# Designing a nanobody against sigma factor SigS

The chosen site on SigS, an RNA polymerase sigma factor from Bacillota, mixes acidic side chains with aromatic and aliphatic ones on a mostly helical surface. The chemical problem is to bury the nonpolar groups without stripping water from neighboring charges and leaving them unpaired.

The target sequence is: MNDNVAICDEELLKRIKNGDSSAEELLINGYLNTVRVCTRPFFLMGGDNEDLIQEGLLGLLSAIRNYDSSKEVAFYPYAVRCIKNNLISAVKTYSRKKHQPLNDGVSLEYILSEESKPNVQQEARSFRRIPEDLILARESEEEFYSTISRHLSDYENEILVLYLDGFSYASIAETLGKQIKSIDNAVQRIRRKLARQFQP

The starting nanobody is: EVQLVESGGGLVQPGGSLTLSCAASGFTFDYYAMAWYRQAPGKKRELVAGITSFGVPFYMDSVKGRFTISRDNAKNSVYLQMNSLRAEDTAVYYCAARLRFNPDVAYWGQGTLVTVSS

Here is the predicted structure of the unmutated complex.
Amino acid sequence: MNDNVAICDEELLKRIKNGDSSAEELLINGYLNTVRVCTRPFFLMGGDNEDLIQEGLLGLLSAIRNYDSSKEVAFYPYAVRCIKNNLISAVKTYSRKKHQPLNDGVSLEYILSEESKPNVQQEARSFRRIPEDLILARESEEEFYSTISRHLSDYENEILVLYLDGFSYASIAETLGKQIKSIDNAVQRIRRKLARQFQP
Amino acid sequence: EVQLVESGGGLVQPGGSLTLSCAASGFTFDYYAMAWYRQAPGKKRELVAGITSFGVPFYMDSVKGRFTISRDNAKNSVYLQMNSLRAEDTAVYYCAARLRFNPDVAYWGQGTLVTVSS
Repeated sequence: MNDNVAICDEELLKRIKNGDSSAEELLINGYLNTVRVCTRPFFLMGGDNEDLIQEGLLGLLSAIRNYDSSKEVAFYPYAVRCIKNNLISAVKTYSRKKHQPLNDGVSLEYILSEESKPNVQQEARSFRRIPEDLILARESEEEFYSTISRHLSDYENEILVLYLDGFSYASIAETLGKQIKSIDNAVQRIRRKLARQFQP
Repeated sequence: EVQLVESGGGLVQPGGSLTLSCAASGFTFDYYAMAWYRQAPGKKRELVAGITSFGVPFYMDSVKGRFTISRDNAKNSVYLQMNSLRAEDTAVYYCAARLRFNPDVAYWGQGTLVTVSS
């Protein structure tokens, strides 16, 4: 009987500090959905999904390695902040690296392979110029919603609320009585509208 | 220990009103989206209304204009004001909590029965 399914974050973190790499993998896997949801505001503002997930995972790894259990903050909110901060930092770095043509990012394959590939010519980063002052900080989420919602239709705003709150496309479709493709099409329309409104 | 405790259910006449309450404990309430689901006899459980972790409400079409969801983060509570009740609103109503960035419901309440009958 495998009882690692019920292990809480704090126990996994203790095991990780004691060198248990299996505990690290379990904690990462338990946060993959959280990472995906954290990238959603950045995706709406024009980011590439695969690049955003990669940066979010790096933020999660940083949270795991830097978490101080003696502080009064639980791991979950700390991890979310680290993931978001890493995504914000990547946006800023991409903007500055516009004048540096080399080594723009870190791939999941590179991290997992444990091999370094110096001088790898990267494709142009697909991070668009996301308005960083709209994405900054966790407490800005209400401000983010209110700012972008006035540019969207009523239908798009219904989808936006559920989407930013972390609902899957299937759940949004069921809730609104629509097909999943209609939800995907609406998210793409939102992305296009926001690109026009907030392009650099 | 996480708990979601619903209250306020009961028997009400068609056209009447009820307020459901859900008191939460054992987790950091501000990081959770809260929702009300309902399950009528012989039906699957369905979403009724929700409120995001940052306070934006949303409703199924069948209850828009009749139901109002609200949250009080200082009291770790979520409320469902149900007006103009109809027989089809008869169901067991469940409080649900979902982490802001997690698509799955993390916690369910035990449910409270609402019966709309003459």

Both chains are numbered sequentially, without an antibody numbering scheme. Every structure and every effect on binding described here comes from computation rather than experiment. Each step makes replacements in the parent, the best binder so far, and is judged against it.

Step 1. A33R+R100N alters the binder's A33 in CDR1, which grazes target D165, and R100 in CDR3, which forms a salt bridge with target E141 but lies near the like charge of K84. Predicted affinity decreases, and the parent stays. No reliable pose emerges, so the lost charge pair is only a possible cause.

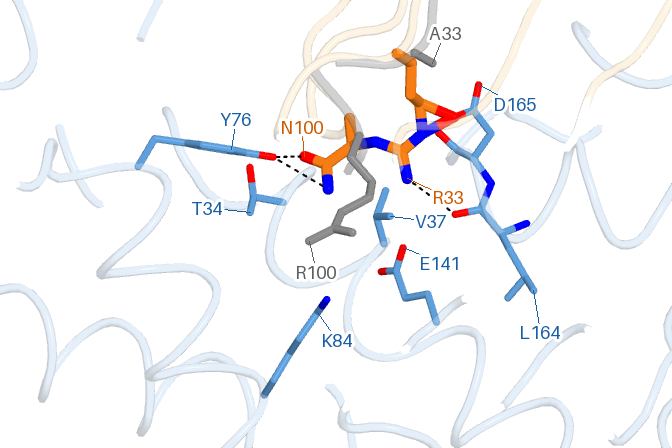
A33R+R100N is shown near target K84, E141 and D165, with old side chains gray, new ones orange and target residues blue. Each close-up shows one of several predicted models, with close polar atoms joined by dashes; a bond that most other predictions lack is treated as absent in the text.

Step 2. F101G+P103N alters CDR3, where F101 rests against target V37, V80, K84 and E141, and P103 against target N33. The variant is predicted to bind far more tightly and becomes the parent. The pose shifts: the G101 backbone hydrogen-bonds to target N33, N103 bonds to S171, and binder F54 reaches L164. A less bulky, more flexible loop may seat better, though neither replacement is tested alone.

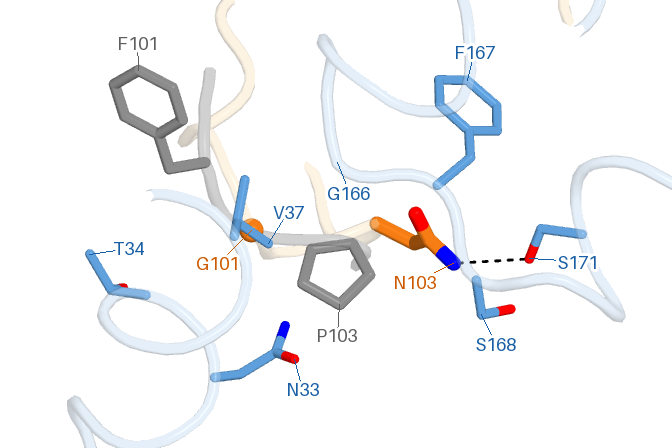
F101G+P103N is shown with target N33, V37 and S171.

Step 3. S53R+F54L alters CDR2, where S53 skims target E141 and D165, and F54 lies against E141, E142, Y145 and L164. The computed verdict is unfavorable. R53 gains a salt bridge to E141, but L54 misses Y145 and L164, suggesting that the new charge pair cannot repay the lost packing.

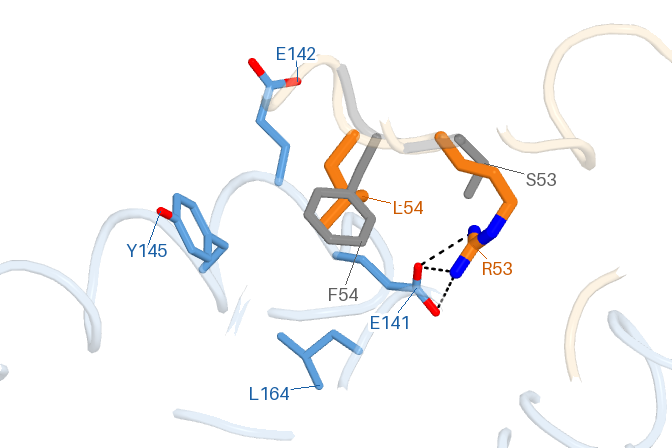
S53R+F54L is shown with target E141, E142, Y145 and L164.

Step 4. A33H+F54H replaces the alanine at the edge of target D165 and the ring covering E141, E142, Y145 and L164. Modelled affinity decreases sharply. Histidine may be too polar for position 54, but without a dependable pose the cause remains open.

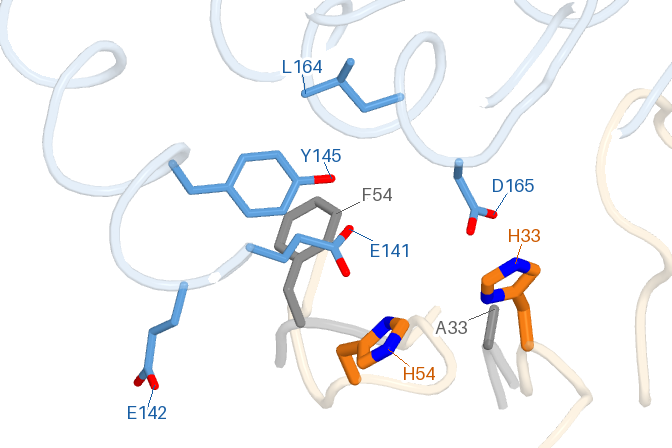
A33H+F54H is shown with target Y145, L164 and D165.

Step 5. G101H+N103V replaces the CDR3 residues that hydrogen-bond to target N33 and S171. The variant is expected to bind less tightly than the parent. H101 now touches target V37 and C38, and V103 touches F167, but this packing appears a poor exchange for the hydrogen bonds.

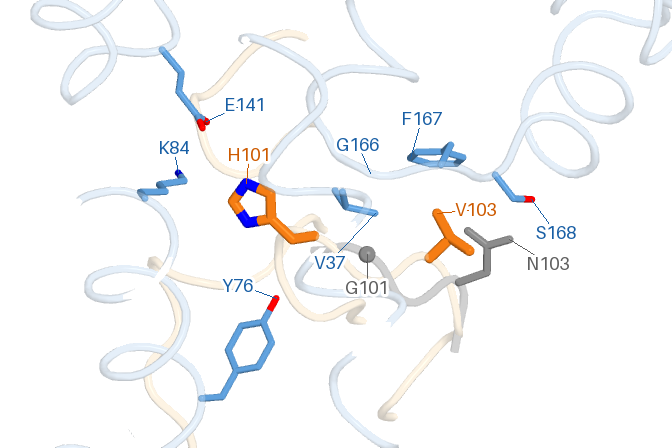
G101H+N103V is shown with target V37, F167 and S168.

Step 6. F54L+G101F changes the ring beside target Y145 and L164, along with the glycine bonded to target N33. The predicted verdict is strongly unfavorable. The binder cannot be placed with confidence, although the result fits the earlier suggestions that position 54 prefers a ring and 101 a small residue.

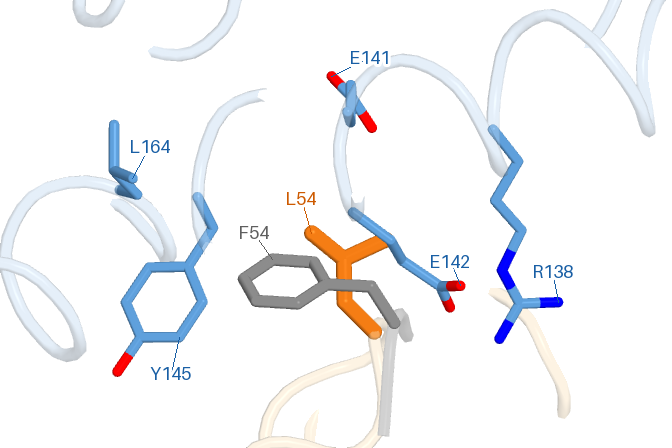
F54L is shown with target E141, E142, Y145 and L164.

Step 7. T52V+V56I alters CDR2, where T52 contacts target D165 and V56 contacts Y145 and V161. Predicted affinity increases, and both replacements are carried forward. In a shifted pose, V52 touches V161 as well as D165, I56 keeps the old partners, and binder Y31 and R100 gain packing with target Y76 and D165, respectively. Fuller nonpolar coverage of V161 by the new side chains may help, even though binder F58 leaves it.

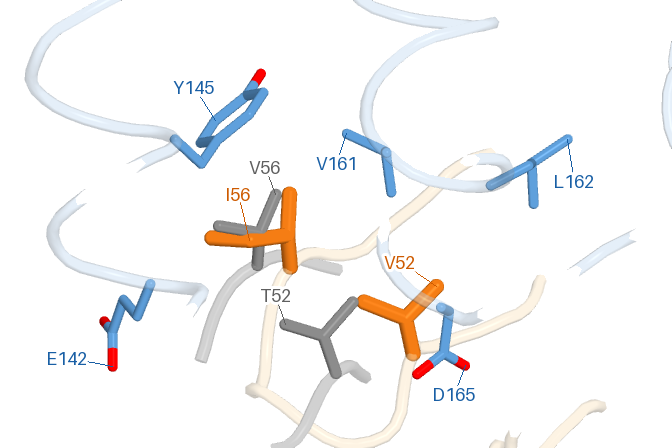
T52V+V56I is shown with target Y145, V161 and D165.

Step 8. R98I+A106S alters CDR3, where R98 leans on target F167 and A106 has no lasting contact. The variant is modelled to bind far more tightly and becomes the parent. I98 still meets F167, S106 finds no steady partner, and binder R100 is no longer close to target K84. Reduced repulsion and an uncharged neighbor for F167 are plausible reasons, but the gain belongs to the pair.

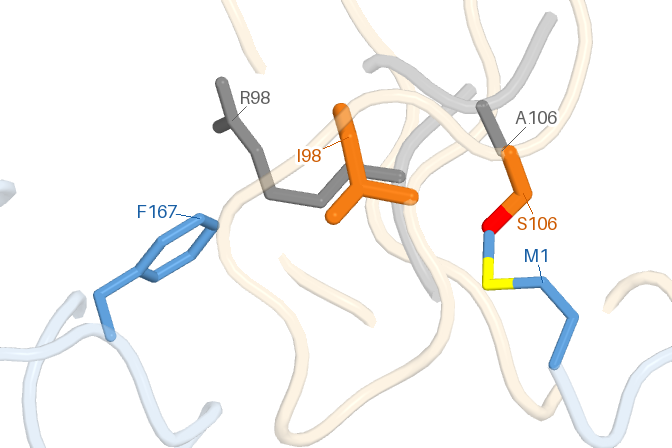
R98I+A106S is shown with target M1 and F167.

Step 9. S53D+Y107Q replaces S53, now hydrogen-bonded to target D165 through both backbone and side chain, and Y107, a CDR3 residue without a steady contact. The computed verdict is strongly unfavorable. Q107 remains unengaged, while D53 puts a carboxylate beside that of D165. Repulsion probably unsettles the region, since binder R100 loses its salt bridge to D165 and F54 leaves Y145 and D165.

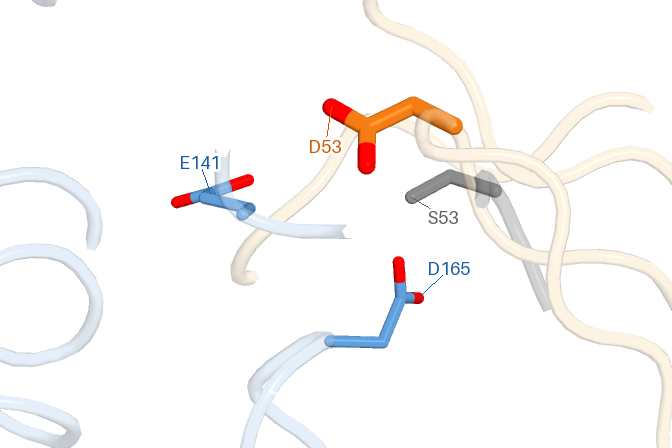
S53D is shown with target E141 and D165.

Step 10. Y31F+F54I replaces Y31 in CDR1, which sits on target Y76 and P77, and F54, which now spans E141, E142, Y145, L164 and D165. Predicted affinity decreases. The pose moves, and F31 keeps its partners while I54 retains only E142 and Y145, making position 54 the likelier cause.

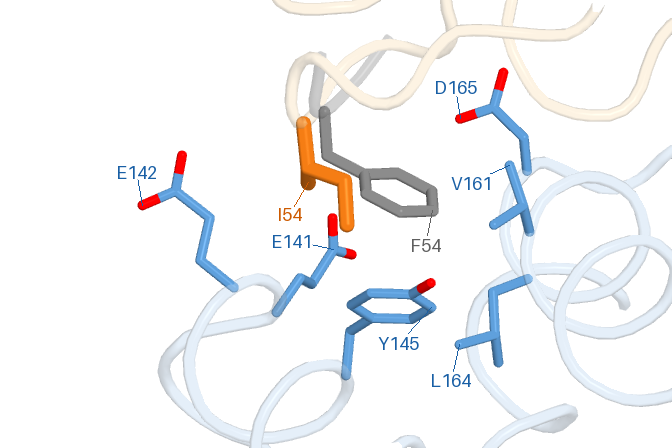
F54I is shown with target E141, E142, Y145, L164 and D165.

Step 11. S53G+R100E removes the hydroxyl bonded to target D165 and reverses the charge of R100, which bridges target E141 and D165, touches V37 and bonds to the L164 backbone. The variant is predicted to bind far less tightly. G53 makes only glancing contact. E100 finds target R138 and Y76, but repulsion from E141 and D165, together with the lost serine bonds, probably outweighs these gains.

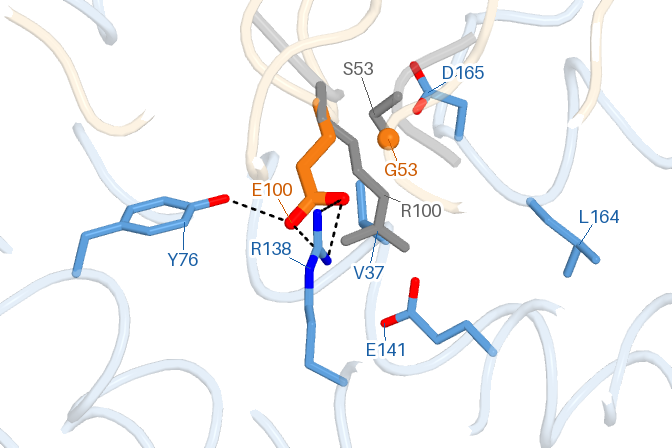
S53G+R100E is shown with target Y76, R138, E141 and D165.

Step 12. Y31S+V52L replaces the ring on target Y76 and P77 and the valine against V161 and D165. The modelled verdict is strongly unfavorable. No trustworthy pose is available to distinguish lost aromatic packing from a poorly fitting leucine.

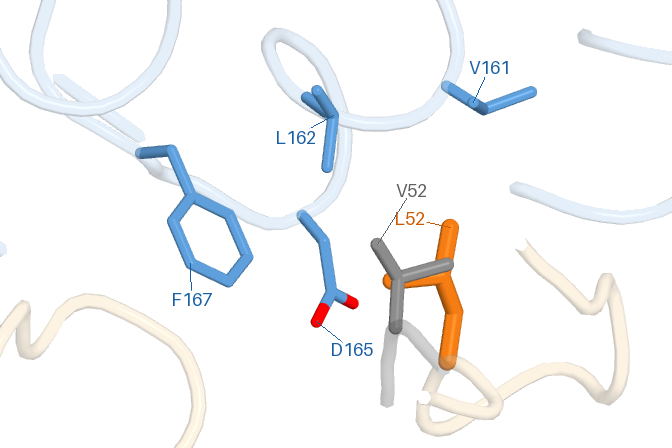
V52L is shown with target V161, L162, D165 and F167.

Step 13. F54K+Y107K puts lysine in place of the ring spanning target E141, E142, Y145, L164 and D165, and of the unengaged Y107. Computed affinity decreases greatly. K54 makes only a hydrogen bond to the E141 backbone, and K107 has no stable partner. Despite its acidic residues, this patch seems to reward a broad nonpolar face over a positive charge.

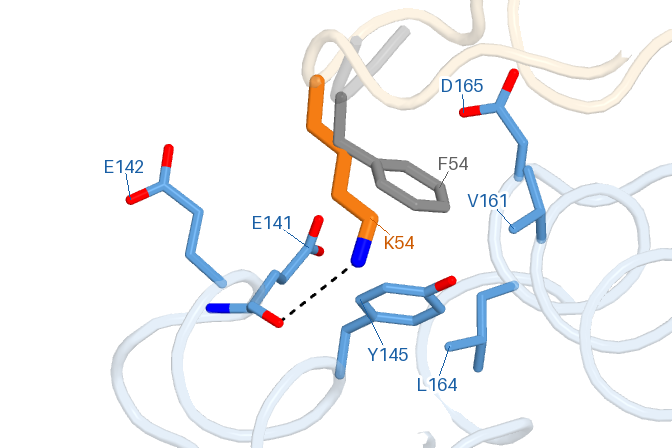
F54K is shown with target E141, E142, Y145 and L164.

Step 14. Y31N+N103P replaces the tyrosine on target Y76 and P77 and the asparagine now hydrogen-bonded to S168 and S171. The variant is expected to bind less tightly. N31 keeps only Y76, and P103, which cannot donate hydrogen bonds, merely brushes target N33 and S171. Either loss could contribute.

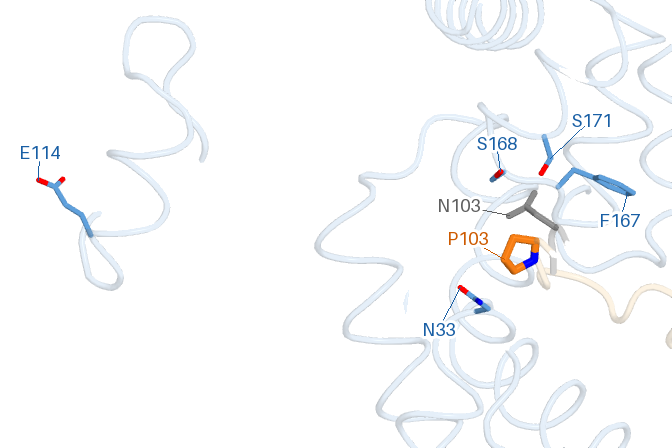
N103P is shown with target N33, S168 and S171.

Step 15. F54L+N103P changes the ring over the target's Y145 patch and the asparagine bonded to S168 and S171. The predicted verdict is strongly unfavorable. L54 holds only E141 and E142, P103 just grazes target N33, and binder R100 loses its packing against E141. Weakening both CDR2 and CDR3 may explain the size of the drop.

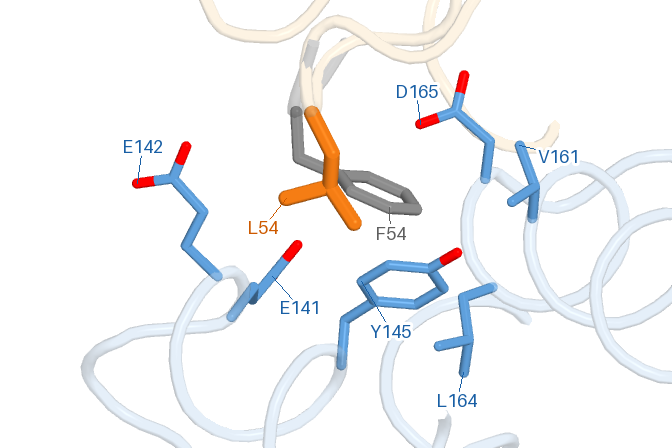
F54L is shown with target E141, E142, Y145, L164 and D165.

Step 16. Y31P+R100Q replaces the tyrosine against target Y76 and P77 and the arginine paired with E141 and D165. Modelled affinity decreases. P31 touches only Y76, while Q100 contacts V37 and hydrogen-bonds to Y76 and D165. Neutral hydrogen bonds may only partly substitute for salt bridges, although the lost ring could also matter.

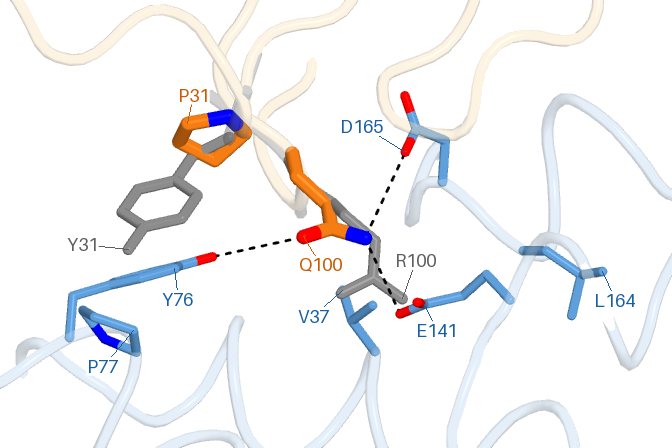
Y31P+R100Q is shown with target Y76, P77, E141 and D165.

Step 17. S53K+N102M replaces the serine bonded to target D165 and a CDR3 asparagine bonded to target N33. The variant is predicted to bind far less tightly. Both new residues scarcely reach those partners, binder F54 leaves Y145, and G101 loses a backbone hydrogen bond with D165. Short polar side chains apparently fit here better than long ones, even when lysine offers a complementary charge.

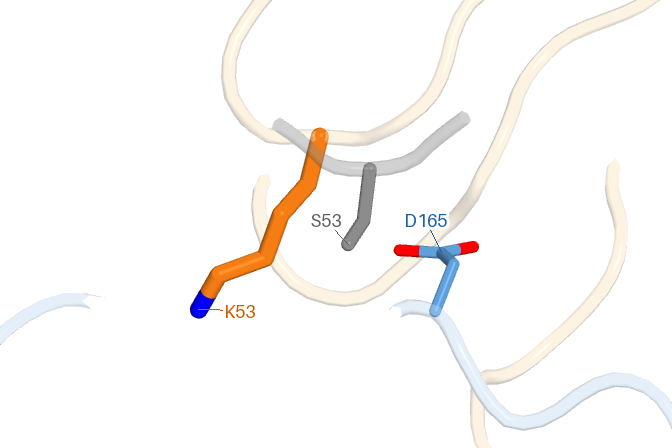
S53K is shown with target D165.

The best design carries F101G+P103N, T52V+V56I and R98I+A106S. It is predicted to bind far better than the starting nanobody, with a confidently modelled interface.

Its sequence is: EVQLVESGGGLVQPGGSLTLSCAASGFTFDYYAMAWYRQAPGKKRELVAGIVSFGIPFYMDSVKGRFTISRDNAKNSVYLQMNSLRAEDTAVYYCAAILRGNNDVSYWGQGTLVTVSS

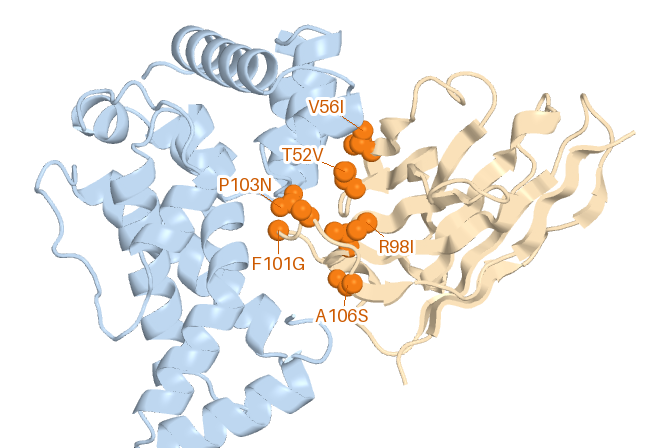
The final complex is shown with the target pale blue, the binder pale orange and side chains that differ from the start as orange spheres.

The predictions favor a binder that surrounds target D165 with polar partners: a small hydroxyl at 53, a glycine backbone at 101, and an arginine at 100 that also pairs with E141. Asparagines at 102 and 103 extend the hydrogen bonding to target N33, S168 and S171.

Around this network they favor nonpolar packing: phenylalanine at 54 across target Y145 and L164, beta-branched side chains at 52 and 56 against V161, isoleucine at 98 on F167, and an aromatic ring at 31 on Y76 and P77. Binder F58 and M60, never varied, cover target T175.

Because replacements come in pairs, these single-position preferences are inferences. With that caution, the predictions argue against acidic residues at 53 or 100, long basic residues at 53, bulk at 101, loss of the amides at 102 and 103, and exchanging the phenyl ring at 54 for an aliphatic, polar or charged side chain.